# Designing a minibinder for a Micrococcales tetratricopeptide repeat protein

Target sequence: MARHLVAVGRALDAEDFDLALEHAQEAGRRAGRVAGVRETLGVVHYRRGEWAKALAEFRTARRLSGLNHLLPLMADAERGLGRPERALELAASPEAKRLAPAEQIEMAIVVSGARGDLGQTAAAVQHLRDLARAGSPKAPWAARLRYAYAAALEADGQEVEAQEWYARAAELDEAGETDVREVLGLETEPEVVDLVDEEDDLQDTEGPRDAGDGEPGR

Starting binder: MNRLEKKIIARALMQVALEEGDAEDPVEAYEEVIEYLRESGDYSEEDIERFAELFLEVLEEEKQ

All structures and binding outcomes here are computed; none comes from an experiment.

## The binder's loops and first helix

What happens when the starting binder takes N2T and D42L?

Prediction: Binding is stronger, and this variant becomes the running best. Loop residue L42 lies against target R10, as the aspartate does, and adds a hydrogen bond through its backbone; binder Y43 also bonds to R10's backbone. Leucine may suit the arginine's nonpolar stem, but T2, which only grazes the target, could contribute too.

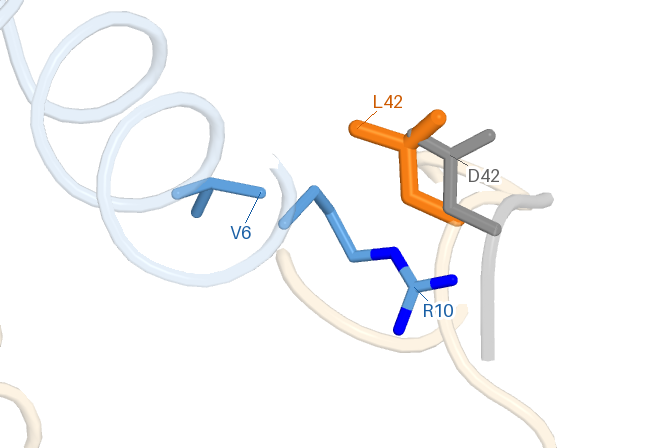
D42L near target V6 and R10, with the old side chain gray, the new one orange and target residues blue. Only one of the repeated predictions is pictured each time, with dashes for its possible hydrogen bonds; the discussion ignores those that don't recur across predictions.

How do E5Q, E46K and R50Y affect the running best?

Prediction: Together they are helpful, and all are carried forward. On the first helix, Q5 stays against target V43 and R47, replacing the salt bridge to R47 with a hydrogen bond. On the third, K46 has no lasting contact and Y50 only brushes the target. The contacts leave the gain unexplained.

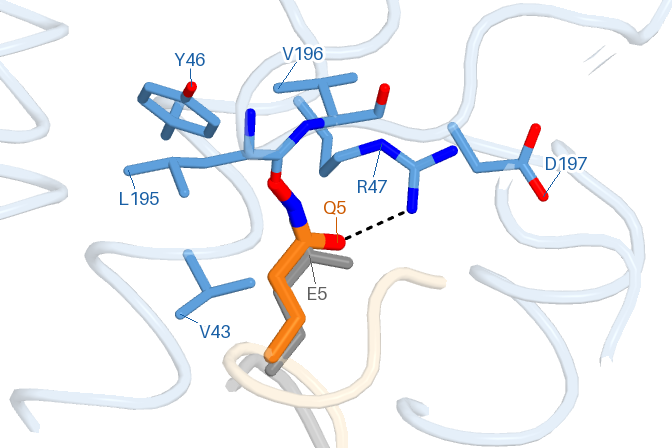
E5Q beside target V43, Y46 and R47.

What about L4M, L13M and L42D?

Prediction: Binding is much weaker, so the running best stands. In the first helix, M4 trades target E103 for P72, and M13 loses target A2. D42 still meets target R10, but binder Y43 loses its bond there. Flexible methionines may fit less snugly than leucines, though any of the mutations could be responsible.

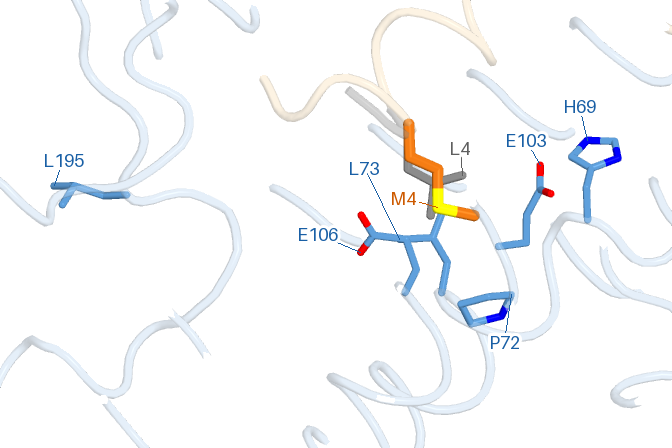
L4M among target P72, L73, E103 and E106.

## The second helix and the amino terminus

Does E32K, on the binder's second helix, matter?

Prediction: It strengthens binding and joins the running best. Neither glutamate nor lysine holds a contact with the target. Elsewhere, binder E20 gains target M1 while binder L4 loses target E103. The effect is presumably indirect, perhaps through overall charge, as the target is acidic.

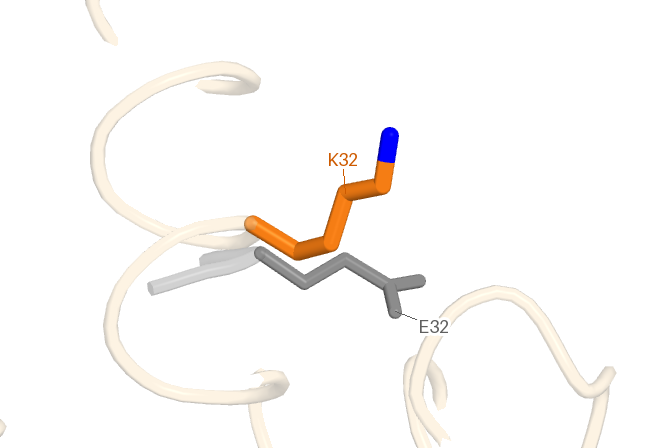
E32K, with no target residue close enough to draw.

How does the binder fare with M1Y, I8V and E20R?

Prediction: Binding weakens, and the variant is dropped. Terminal Y1 keeps target G9 and L12 but lacks methionine's backbone hydrogen bond to D13. In the first helix, the shorter V8 no longer reaches target L70, and R20 only skims target M1. Each loss may contribute.

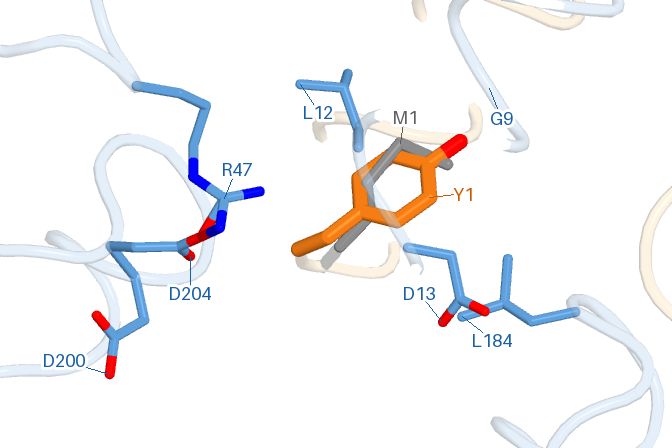
M1Y near target G9, L12 and D13.

What do M1H, Q5T and L42Y do?

Prediction: The combination is harmful and is set aside. H1 leaves target G9, L12 and D13 to hydrogen-bond with D76, E106 and R144. T5 loses the bond to target R47, while Y42 covers target V6 and binder Y43 loses its packing there. The new contacts apparently fail to repay those given up.

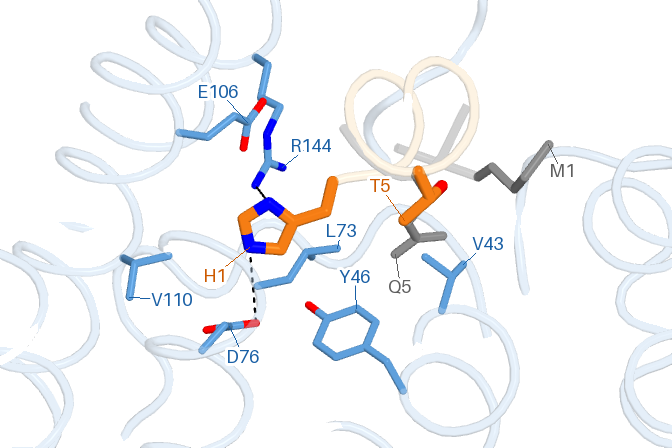
M1H and Q5T amid target V43, Y46, D76, E106 and R144.

## Along the binder's helices

What follows from Q15L with Y36A?

Prediction: Weaker binding, leaving the running best unchanged. Q15, in the first helix, rests on target V34 and hydrogen-bonds to the backbone of G36; leucine touches G36 but has no polar tip to make that bond. On the second helix, A36 gives up tyrosine's contact with target A2.

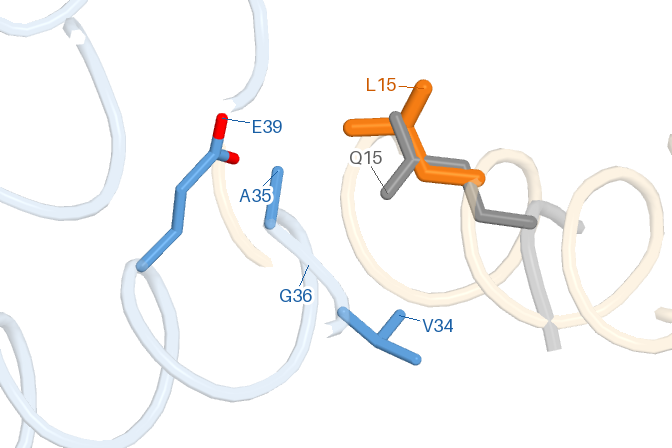
Q15L beside target V34, A35 and G36.

Does L56Q, on the third helix, make a difference?

Prediction: It is harmless, but brings no gain and is not kept. Neither side chain holds a contact with the target, which probably explains the tolerance.

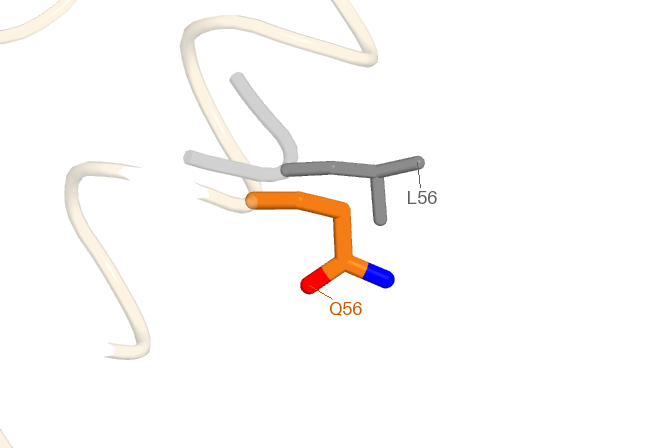
L56Q, with no target residue within drawing range.

How does the binder respond to T2I and Y43S?

Prediction: Binding is weaker, and neither is kept. I2 loses threonine's contact with target R144. Y43 lies against target V6 and R10 and hydrogen-bonds to both backbones, whereas the small serine scarcely reaches them. The pose shifts and binder M1 leaves its site, suggesting that one or both loop residues anchor the binder.

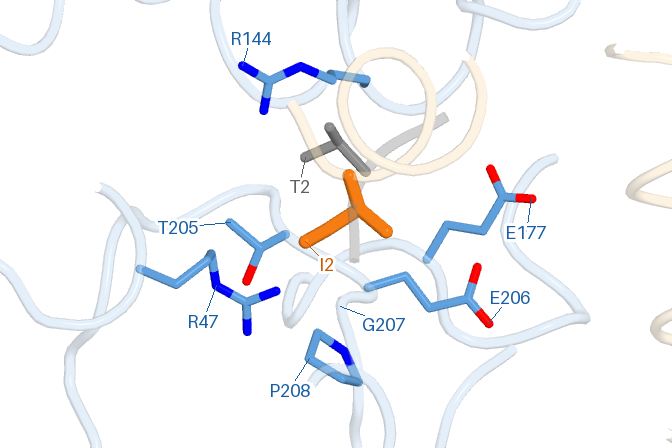
T2I near target R47, R144 and E177.

## Around target L5 and V6

What is the effect of L13R and E20Q?

Prediction: They are very harmful and are discarded. R13 still touches target L5 and V6, but brings a charge to this nonpolar patch, which is probably costly. Q20 loses target M1, and binder Y43 loses its hydrogen bonds to the target backbone.

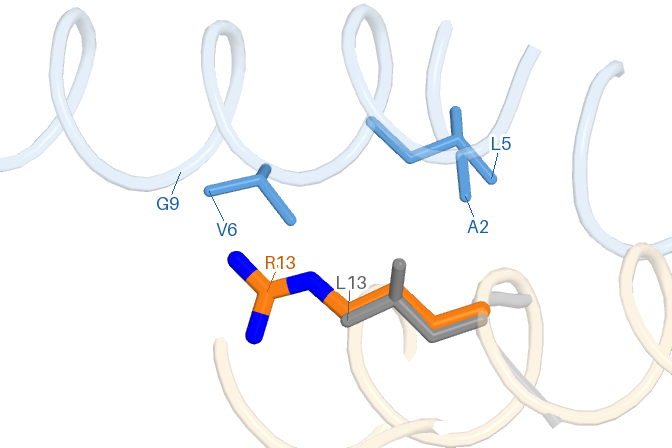
L13R facing target A2, L5 and V6.

And L13V with Q15I?

Prediction: Binding is far weaker, so the running best stays. V13 keeps target L5 and V6 with a shorter side chain, while I15 loses the bond to target G36 and only grazes V34. The pose shifts and binder Y43's hydrogen bonds disappear. Both new residues branch close to the backbone, which may suit this helix poorly.

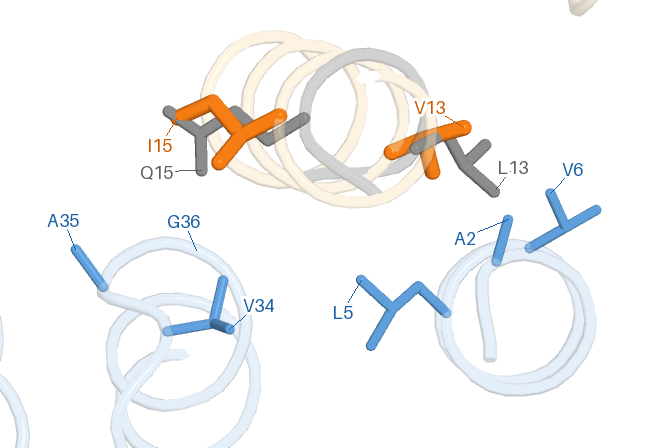
L13V and Q15I near target L5, V6, V34 and G36.

What comes of L4M, L37V and L42D?

Prediction: Much weaker binding; the variant is dropped. M4 adds target P72 and E103 to leucine's L73 and E106, and D42 stays on target R10. On the second helix, L37 sits against target V6, which valine hardly reaches. That gap may matter, although L4M and L42D also appear together in an earlier, much weaker variant.

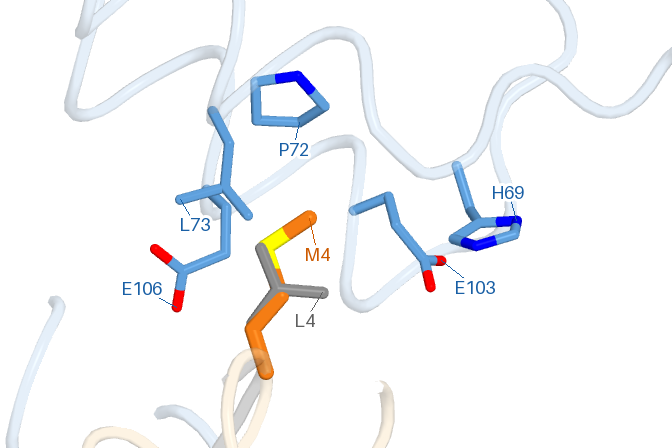
L4M beside target P72, L73, E103 and E106.

How about L4I and L37R?

Prediction: The pair is very harmful and is not adopted. I4 adds target A102 and E103, but R37 all but leaves target V6, and binder Y43 loses its hydrogen bonds. A charge beside V6 may disturb the nonpolar cluster, though L4I could share the blame.

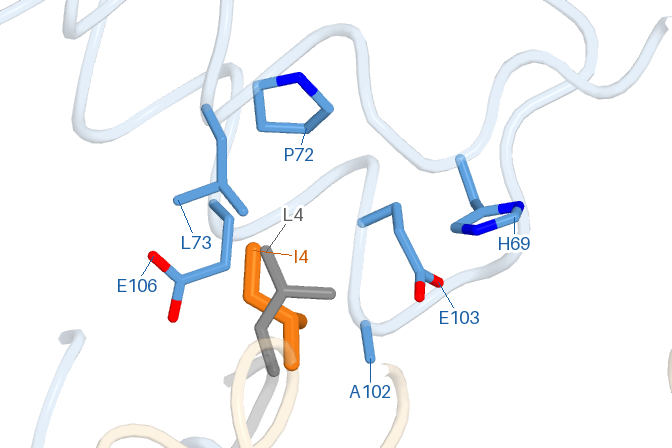
L4I among target L73, A102, E103 and E106.

What if the binder carries L13F and L37Q?

Prediction: Binding is again much weaker, and the running best holds. F13 adds target A2 to L5 and V6, and Q37 still meets V6. Lost contacts do not explain this result; the ring may be too bulky, or glutamine too polar.

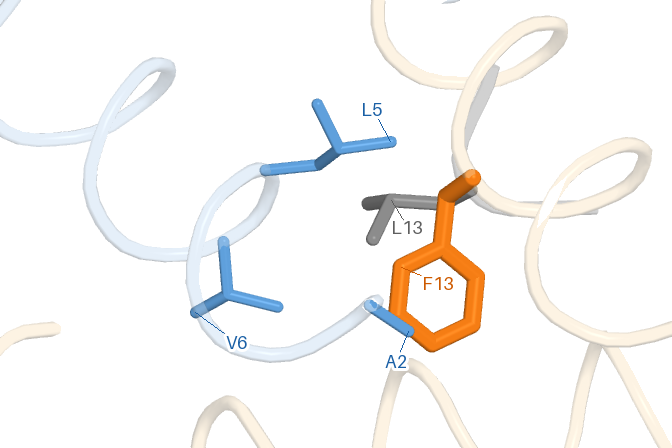
L13F against target A2, L5 and V6.

What does L13I do alone?

Prediction: It weakens binding, so leucine stays. Isoleucine touches the same target residues, L5 and V6, and matches leucine in size and nonpolar character. Shape therefore seems to matter here, consistent with the results for methionine, arginine, valine and phenylalanine.

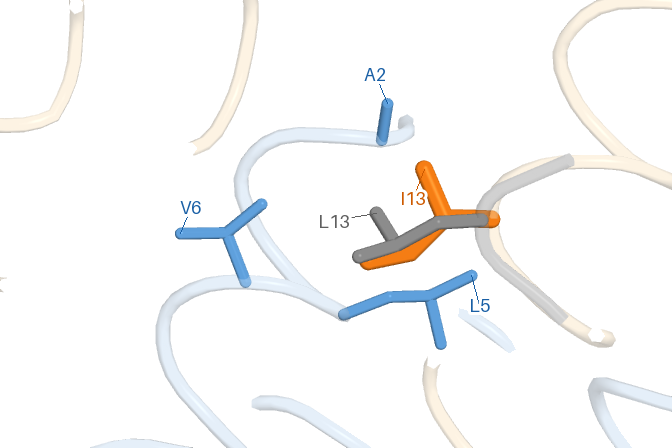
L13I against target A2, L5 and V6.

## The second helix and its neighboring loop

What about Y36A by itself?

Prediction: Binding is about the same, and the mutation is not kept. Alanine loses target A2 and just brushes V6, while binder E20 swaps target M1 for contacts that include a salt bridge to R33. The ring seems dispensable, which points to Q15L as the likelier cost in their earlier pairing.

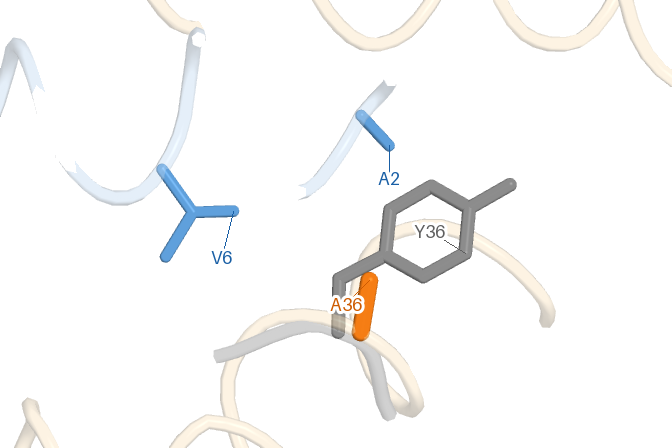
Y36A near target A2 and V6.

How do E19A, Y36L and L42D work together?

Prediction: They are harmful, and the running best is retained. A19, on the first helix, nearly loses target V34, while L36 keeps target A2 and adds V6. D42 forms a salt bridge with target R10, yet that attraction is evidently not enough to offset what this combination costs.

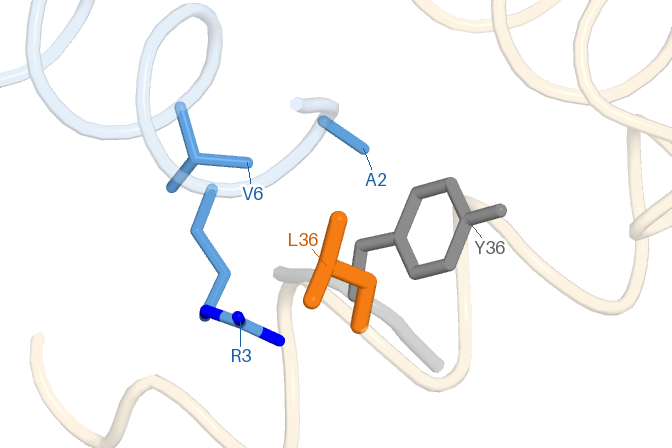
Y36L beside target A2, R3 and V6.

What results from R3V and L42V?

Prediction: Binding is weaker, and both are left out. V3, on the first helix, keeps target P140 and adds W141, but loses the backbone hydrogen bond to E177. V42 touches target R10 and D13, while binder M1 loses its bond to D13 and binder L37 leaves target V6. These losses may outweigh the added packing.

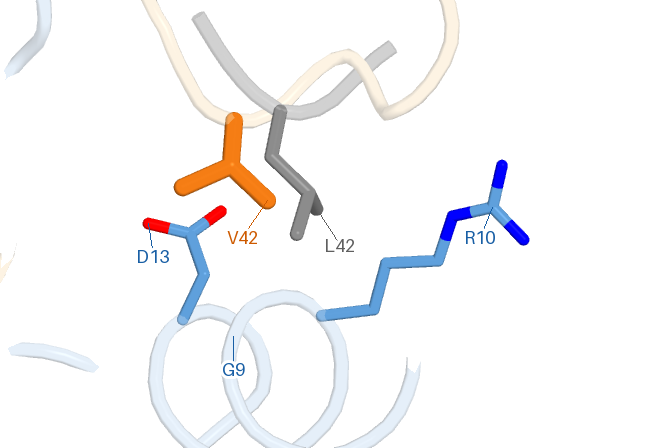
L42V near target G9, R10 and D13.

## What the target wants

The best design overall carries N2T, E5Q, E32K, D42L, E46K and R50Y. Its predicted binding is much stronger than the starting binder's, with a confidently modelled interface.

Best design: MTRLQKKIIARALMQVALEEGDAEDPVEAYEKVIEYLRESGLYSEKDIEYFAELFLEVLEEEKQ

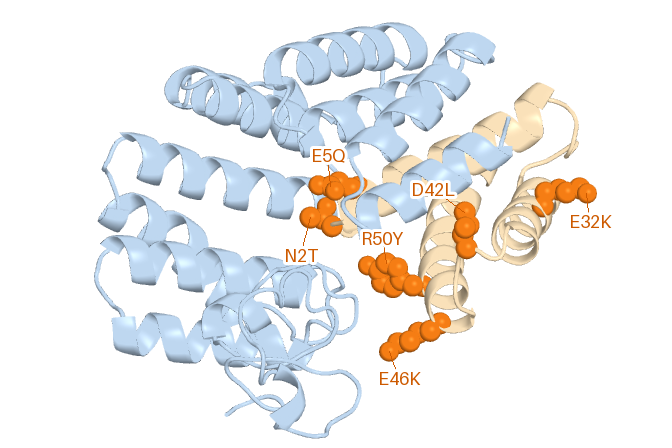
The whole complex, with the target pale blue, the binder pale orange and side chains that differ from the start as orange spheres.

The predictions favor a close nonpolar fit on target L5 and V6. The clearest preference is for leucine at binder position 13, where even isoleucine is harmful. Nearby, they favor L37 against target V6, L42 along target R10, and Y43 hydrogen-bonding to the backbones of both, though these positions change only in combinations.

With the same caution, the first helix favors nonpolar L4 on target L73 and I8 on target V43 and L70, flanked by hydrogen bonds from Q5 to target R47 and Q15 to target G36. At the amino terminus, M1 lies on target G9 and L12, and R3 on target P140. Away from the interface, lysine is preferred to glutamate at binder position 32, while positions 36 and 56 tolerate the single mutations tried.

The predictions argue against reshaping binder L13, shortening L37 or making it polar, shrinking Y43, removing Q15's polar tip, or restoring aspartate at position 42. Extra contacts or a salt bridge are no guarantee of stronger predicted binding.